The target is elongation factor 1-beta from Methanocella arvoryzae, a nucleotide exchange factor in protein synthesis.

Target sequence: MADVVASIRVMPDSADRDLNELMDALKAAVPAGTKFQKFELKPIAFGLKAIMATVTVDDSEGGTEPVEEAWSKVPGVESVNVEATGRAF

Starting binder, a helical minibinder of 82 residues: VPIIFDEDDPDDLLRVMEEVITILERAIPRLEALAAGGNREDAETGEAWKLVVKFLRRERSKGKVEKARVLIRRIVNVINAQ

Folding the sequences together gives this model.
């Protein structure tokens, strides 16, 4: 059983969206097989910020695809992009 | 010449969205050329502006110009301050 740590960038659908509420909604939508670790806010430009998420997933259970799909459906999410992956032995 | 628009007029907002996308897209290759000369700040700015253009293009394609209103206003304020 190999765990994978992933860094995922979640873009809100507007620059003025309440990111605390969005982070709460993302936490609530974490699917089975994904272990939420943390969020960090990353300024992009012009006041637009991304939510940078660190999660651990089971590579044998579809990796990051379940959380990508779940988070893409959360109201207020514009896009979900996996930036990096690594094994967490 | 400053960009002037009525952000409550959807047609004007769309016109300015197209204008700011064009301005940012023209600036990105210049930032990349400066970054190739070793300027790390220009590289980081170029990458950030690529994400902004991608965001704006997605909002445009979804017909959600209104959700981009605040971002467009902020970009215009920066452009007009030049």
């Amino acid at each position: 059983m190999a765990d994978v740590v992933a860094s995922i960038r979640v873009m809100p659908d507007s620059a003025d969206r309440d990111l605390n509420e969005l982070m709460d909604a993302l936490k609530a939508a974490v699917p089975a097989g994904t272990k939420f670790q943390k969020f960090e806010l990353k300024p992009i430009a012009f006041g637009l910020k991304a939510i940078m998420a660190t999660v651990t997933v089971d590579d044998s259970e579809g990796g990051t695809e379940p959380v990508e799909e779940a988070w893409s459906k959360v109201p207020g999410v514009e896009s979900v992009n996996v930036e990096a992956t690594g094994r967490a032995f | 010449v400053p960009i002037i628009f009525d952000e409550d007029d959807p047609d004007d907002l769309l016109r300015v969205m197209e204008e700011v996308i064009t301005i940012l897209e023209r600036a990105i290759p210049r930032l990349e050329a400066l970054a190739a000369g070793g300027n790390r700040e220009d590289a980081e700015t170029g990458e950030a502006w690529k994400l902004v253009v991608k965001f704006l293009r997605r909002e445009r394609s979804k017909g959600k110009v209104e959700k981009a209103r605040v971002l467009i206003r902020r970009i215009v304020n920066v452009i007009n301050a030049q």

The site on the target combines a largely hydrophobic stretch, I44, A45, F46, G47 and L48, with a more polar region. The latter comprises strand residues R9, M11 and P12, the loop from D13 to R17, and strand residues E78 and S79. The binder meets this site mainly through helices 2 and 3.

All structures and binding effects described here are computed, not measured. Each step changes the best design so far, called the parent, and is judged against it.

Step 1 makes F55Y in helix 2, where the phenylalanine rests against the target's D13, S14, L48 and E78. Next to the parent, the variant is predicted to bind worse. The tyrosine forms hydrogen bonds to the backbone of D13 and S14, while binder L71 loses contact with target F46. The new bonds may not repay the cost of burying a hydroxyl and shifting nearby packing. F55 stays.

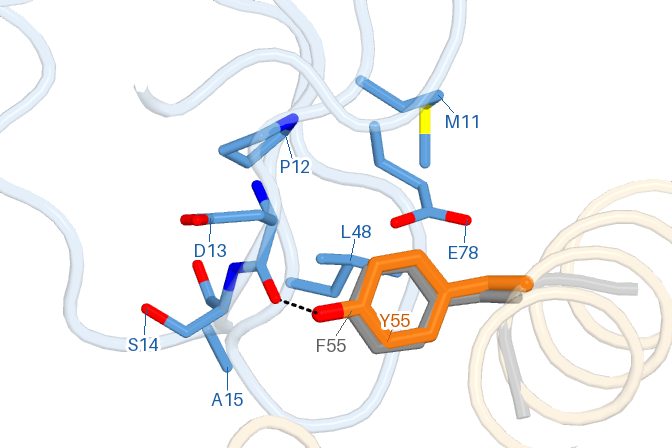
F55Y, with the old side chain in gray, the new one in orange, and target residues including D13, S14, L48 and E78 in blue. In every panel, a dashed line is a polar contact in that particular model; the description keeps to bonds found in a majority of the models.

Step 2 tries R58N in helix 2. The arginine lies against target E78 and hydrogen-bonds to S79. The change has a roughly neutral influence on predicted binding and is not kept. Asparagine still touches E78 and now hydrogen-bonds to it, so one polar contact seems to stand in for another.

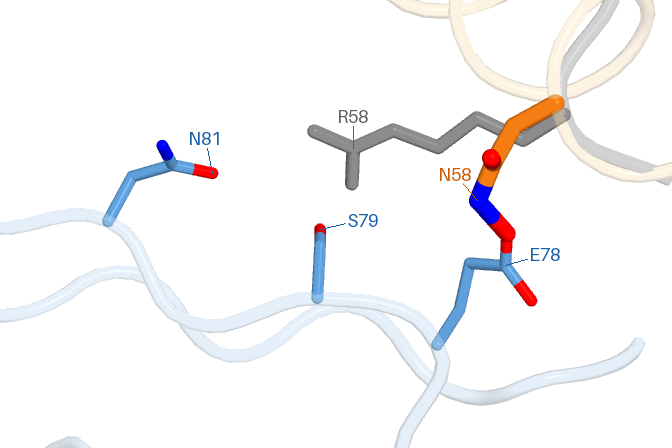
R58N beside target E78, S79 and N81.

Step 3 makes V78M in helix 3, replacing a valine that touches target F46. Computed binding is essentially unaltered, and the valine stays. Methionine meets the same ring, which suggests that extra length adds little here.

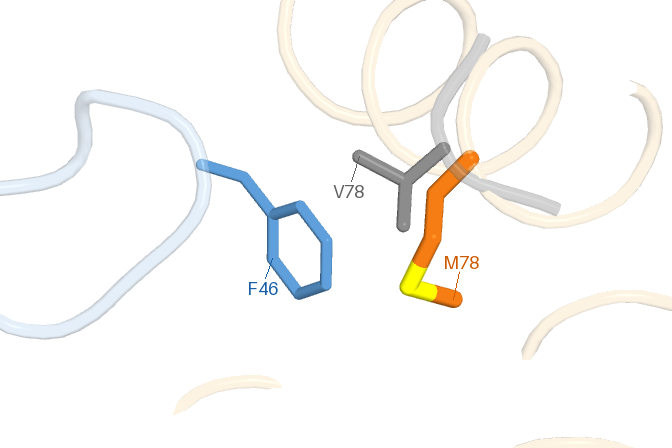
V78M beside target F46.

Step 4 combines F55Y+K67R+R74N. F55 touches the target's D13, S14, L48 and E78. In helix 3, K67 forms a salt bridge with target D13, close to the like-charged R17, while R74 leans on F46 and hydrogen-bonds to the backbone of F46 and G47. The variant is modelled to bind worse than the parent and is dropped. Y55 bonds to the D13 backbone, R67 keeps the salt bridge, and N74 holds F46 but not G47. Binder positions 55 and 71 both lose target L48, a plausible cost, though no single change can be blamed.

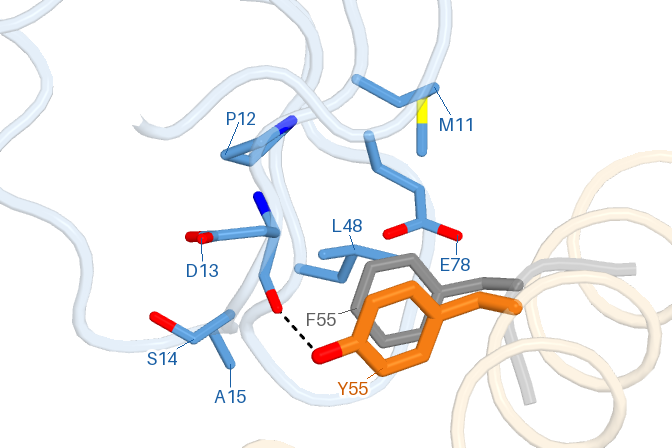
F55Y from the combined variant, with target residues including D13, S14, L48 and E78.

Step 5 introduces W49Y in helix 2, where the tryptophan sits against target F46. The change is predicted to disfavor binding, so W49 remains. Tyrosine still reaches F46, but the binder adopts a different pose. The larger ring may help set how the binder sits on this hydrophobic patch.

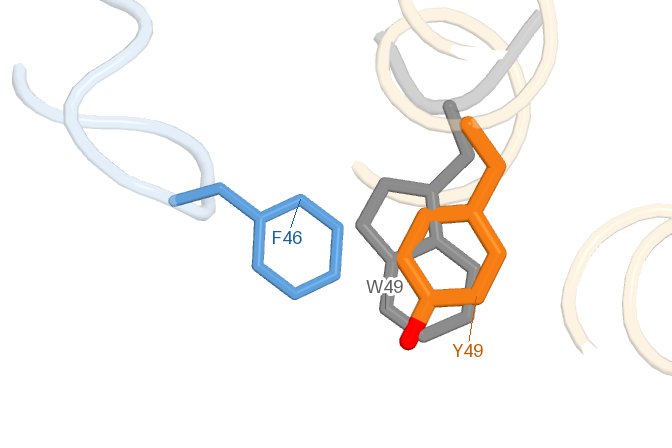
W49Y near target F46, with the old binder laid onto the new pose.

Step 6 makes V1S at the binder's N-terminus, a loop position with no lasting target contact. The computed result is tighter binding, and the variant becomes the parent. Serine makes no lasting contact either. Elsewhere, binder R58 gains packing against target S79 and binder F55 loses target S14, but these small shifts do not explain the gain.

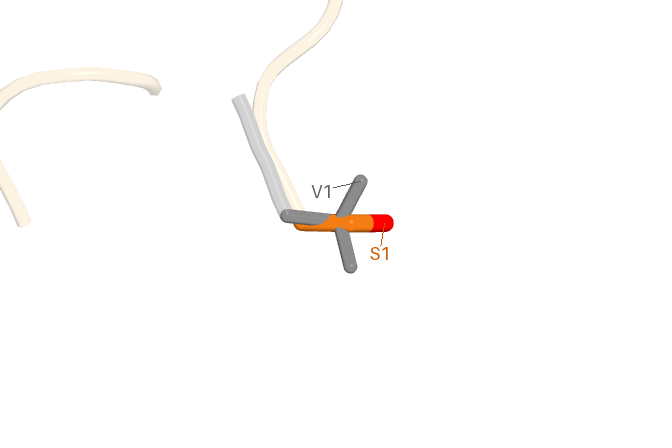
V1S, with no target residue close enough to be drawn.

Step 7 tries R58K, where the arginine now lies against target E78 and S79. Variant and parent are expected to bind about equally well, and R58 stays. Lysine touches the same residues, as suits another long, positively charged side chain.

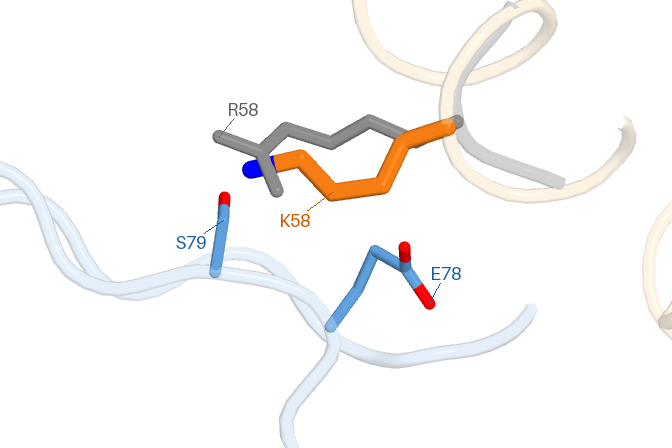
R58K beside target E78 and S79.

Step 8 combines E59L+K67R+R74N. E59, in helix 2, presses its negative charge close to target E78. K67 pairs with target D13, and R74 touches target F46 and bonds to its backbone. Together the changes favor predicted binding, and all are carried forward. L59 rests against E78, while R67 and N74 preserve their predecessors' contacts. Binder K64 gains a salt bridge to E78, and binder F55 and V70 reach target M11 and A15, respectively. Relief of repulsion between the glutamates is a likely reason, particularly as K67R+R74N also appeared in the step 4 variant, but E59L is not tested alone.

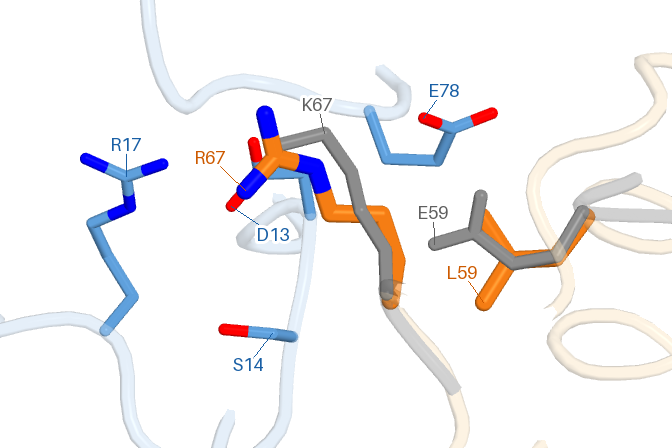
K67R and E59L with target D13, S14, R17 and E78.

Step 9 makes A48F+V70R+L71Y. A48, in helix 2, touches target I44. In helix 3, V70 meets target A15 and D16, and L71 meets target F46 and L48. Computed binding is far weaker, and the parent stands. The variant cannot be placed reliably on the target, so its contacts are unknown. Each replacement is bulkier, and crowding of a close-fitting surface is one possible cause.

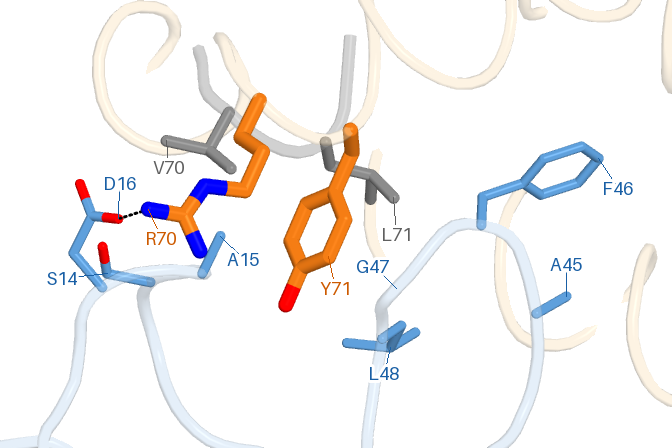
L71Y and V70R with target residues including A15, D16, F46 and L48.

Step 10 introduces K64H in a binder loop, where the lysine forms a salt bridge with target E78. The variant is predicted to bind about as well as the parent and is not kept. Histidine has no stable target contact, while binder R67 switches its salt bridge from target D13 to E78, perhaps making up for the loss.

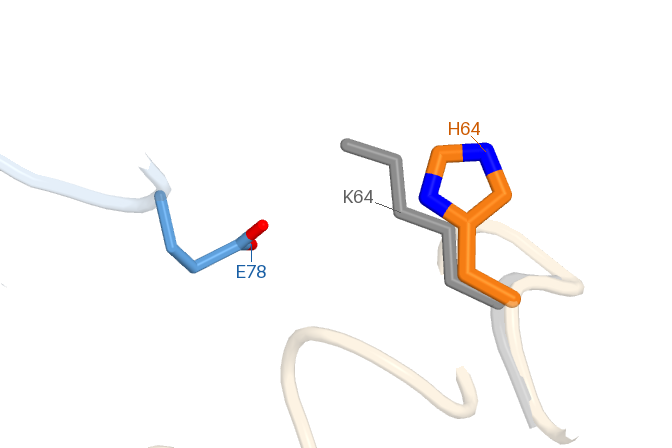
K64H near target E78.

Step 11 combines A48I+V52M+F55W along helix 2. On the target, A48 touches I44, V52 touches F46, and F55 touches M11, L48 and E78. The set disfavors modelled binding and is dropped. The new residues retain those partners, and W55 adds D13, S14 and a hydrogen bond to the P12 backbone. However, binder L24 in helix 1 loses target F46, and binder R58 loses target S79. The added bulk may nudge the helices out of position, outweighing the extra contacts.

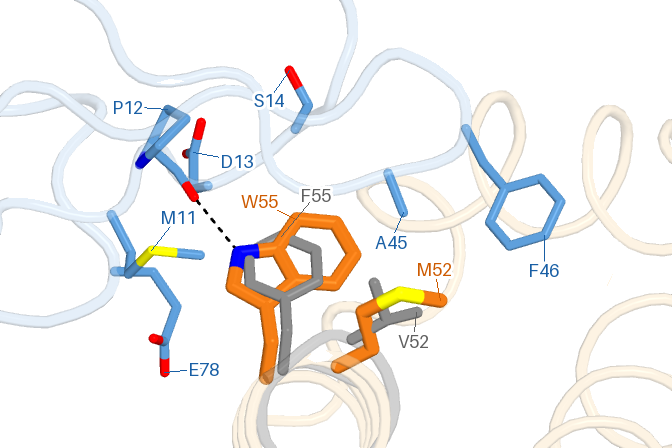
F55W and V52M with target residues including M11, P12, F46 and E78.

Step 12 tries V52I+L59N+K64R. V52 lies against target F46, while L59 touches target E78 and K64 pairs with its charge. Weaker binding is computed, so the parent is retained. I52 spreads across target I44, A45, F46 and L48, and R64 keeps the salt bridge. N59 only grazes E78, binder R58 loses its packing there, and binder F55 loses target M11. Looser packing around E78 or crowding at position 52 could be responsible.

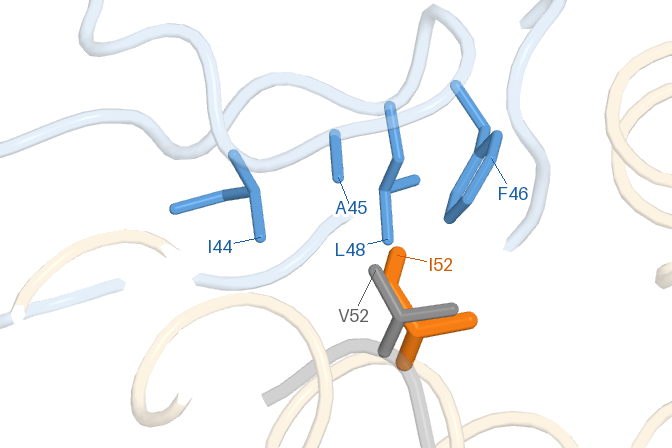
V52I among target I44, A45, F46 and L48.

Step 13 makes F55Y in the current parent, where the phenylalanine touches target M11, L48 and E78. Next to this parent, the variant is predicted to bind slightly better, and it takes over. Tyrosine keeps those contacts and adds hydrogen bonds to the backbone of target P12, D13 and S14. Unlike in step 1, no contacts are lost elsewhere. The hydroxyl apparently pays off only when the surrounding interface accommodates it undisturbed.

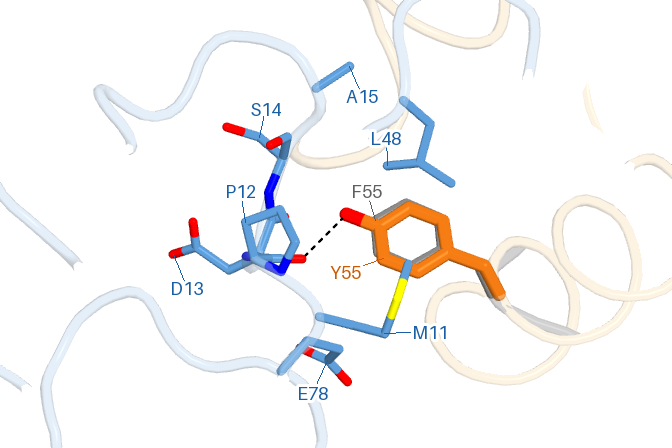
F55Y with target residues including M11, P12, D13 and S14.

Step 14 tries R58I. In this parent the arginine touches target E78 and S79, forming both a salt bridge and a backbone hydrogen bond with E78. The change is about neutral for predicted binding, and R58 stays. Isoleucine keeps only the packing against E78, while binder Y55 gains packing against target P12. Taken with the asparagine and lysine variants, this suggests that touching E78 is enough here, with or without a charge.

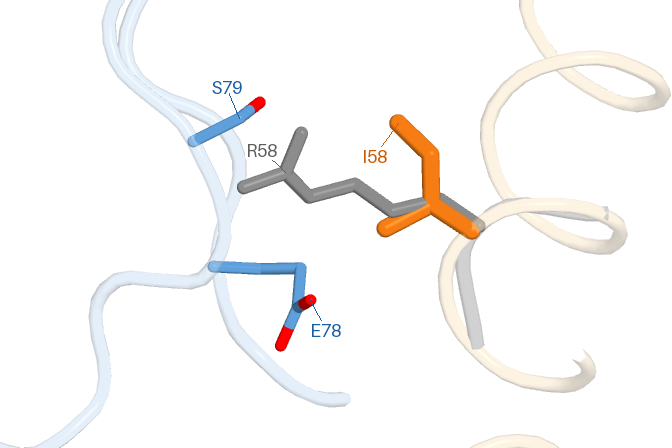
R58I beside target E78 and S79.

The best design is the step 13 variant, which carries V1S+F55Y+E59L+K67R+R74N. It is predicted to bind far better than the start, and its interface is modelled with confidence.

Final sequence: SPIIFDEDDPDDLLRVMEEVITILERAIPRLEALAAGGNREDAETGEAWKLVVKYLRRLRSKGKVERARVLIRNIVNVINAQ

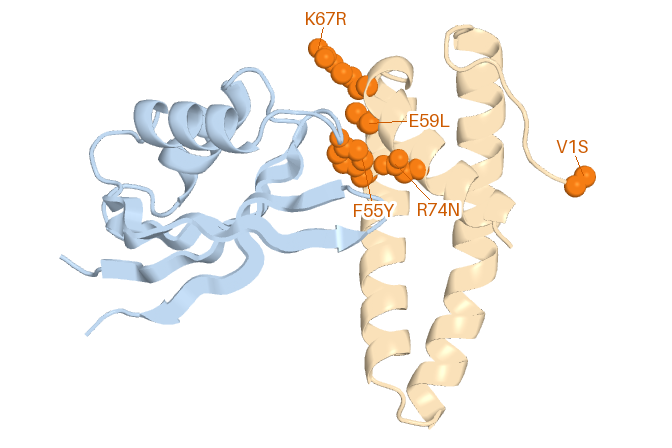
The whole final complex, with the target in pale blue, the binder in pale orange, and side chains that differ from the start as orange spheres.

The predictions favor a hydrophobic pocket around target F46, built from binder L24, W49, V52, L71, I75 and V78, with N74 bonding to the F46 backbone and A48 and L51 covering target I44. Tryptophan is preferred to tyrosine at binder position 49. Position 55 suits an aromatic ring against target M11, L48 and E78, with tyrosine slightly ahead only where its backbone hydrogen bonds leave other packing intact.

Near target E78, the favored design has leucine rather than glutamate at position 59, accompanied by the positive R58, K62 and K64, although positions 58 and 64 tolerate substitution. A positive side chain at position 67 pairs with target D13. The predictions argue against a negative charge beside E78, and against enlarging several closely packed binder residues at once among positions 48, 52, 55, 70 and 71.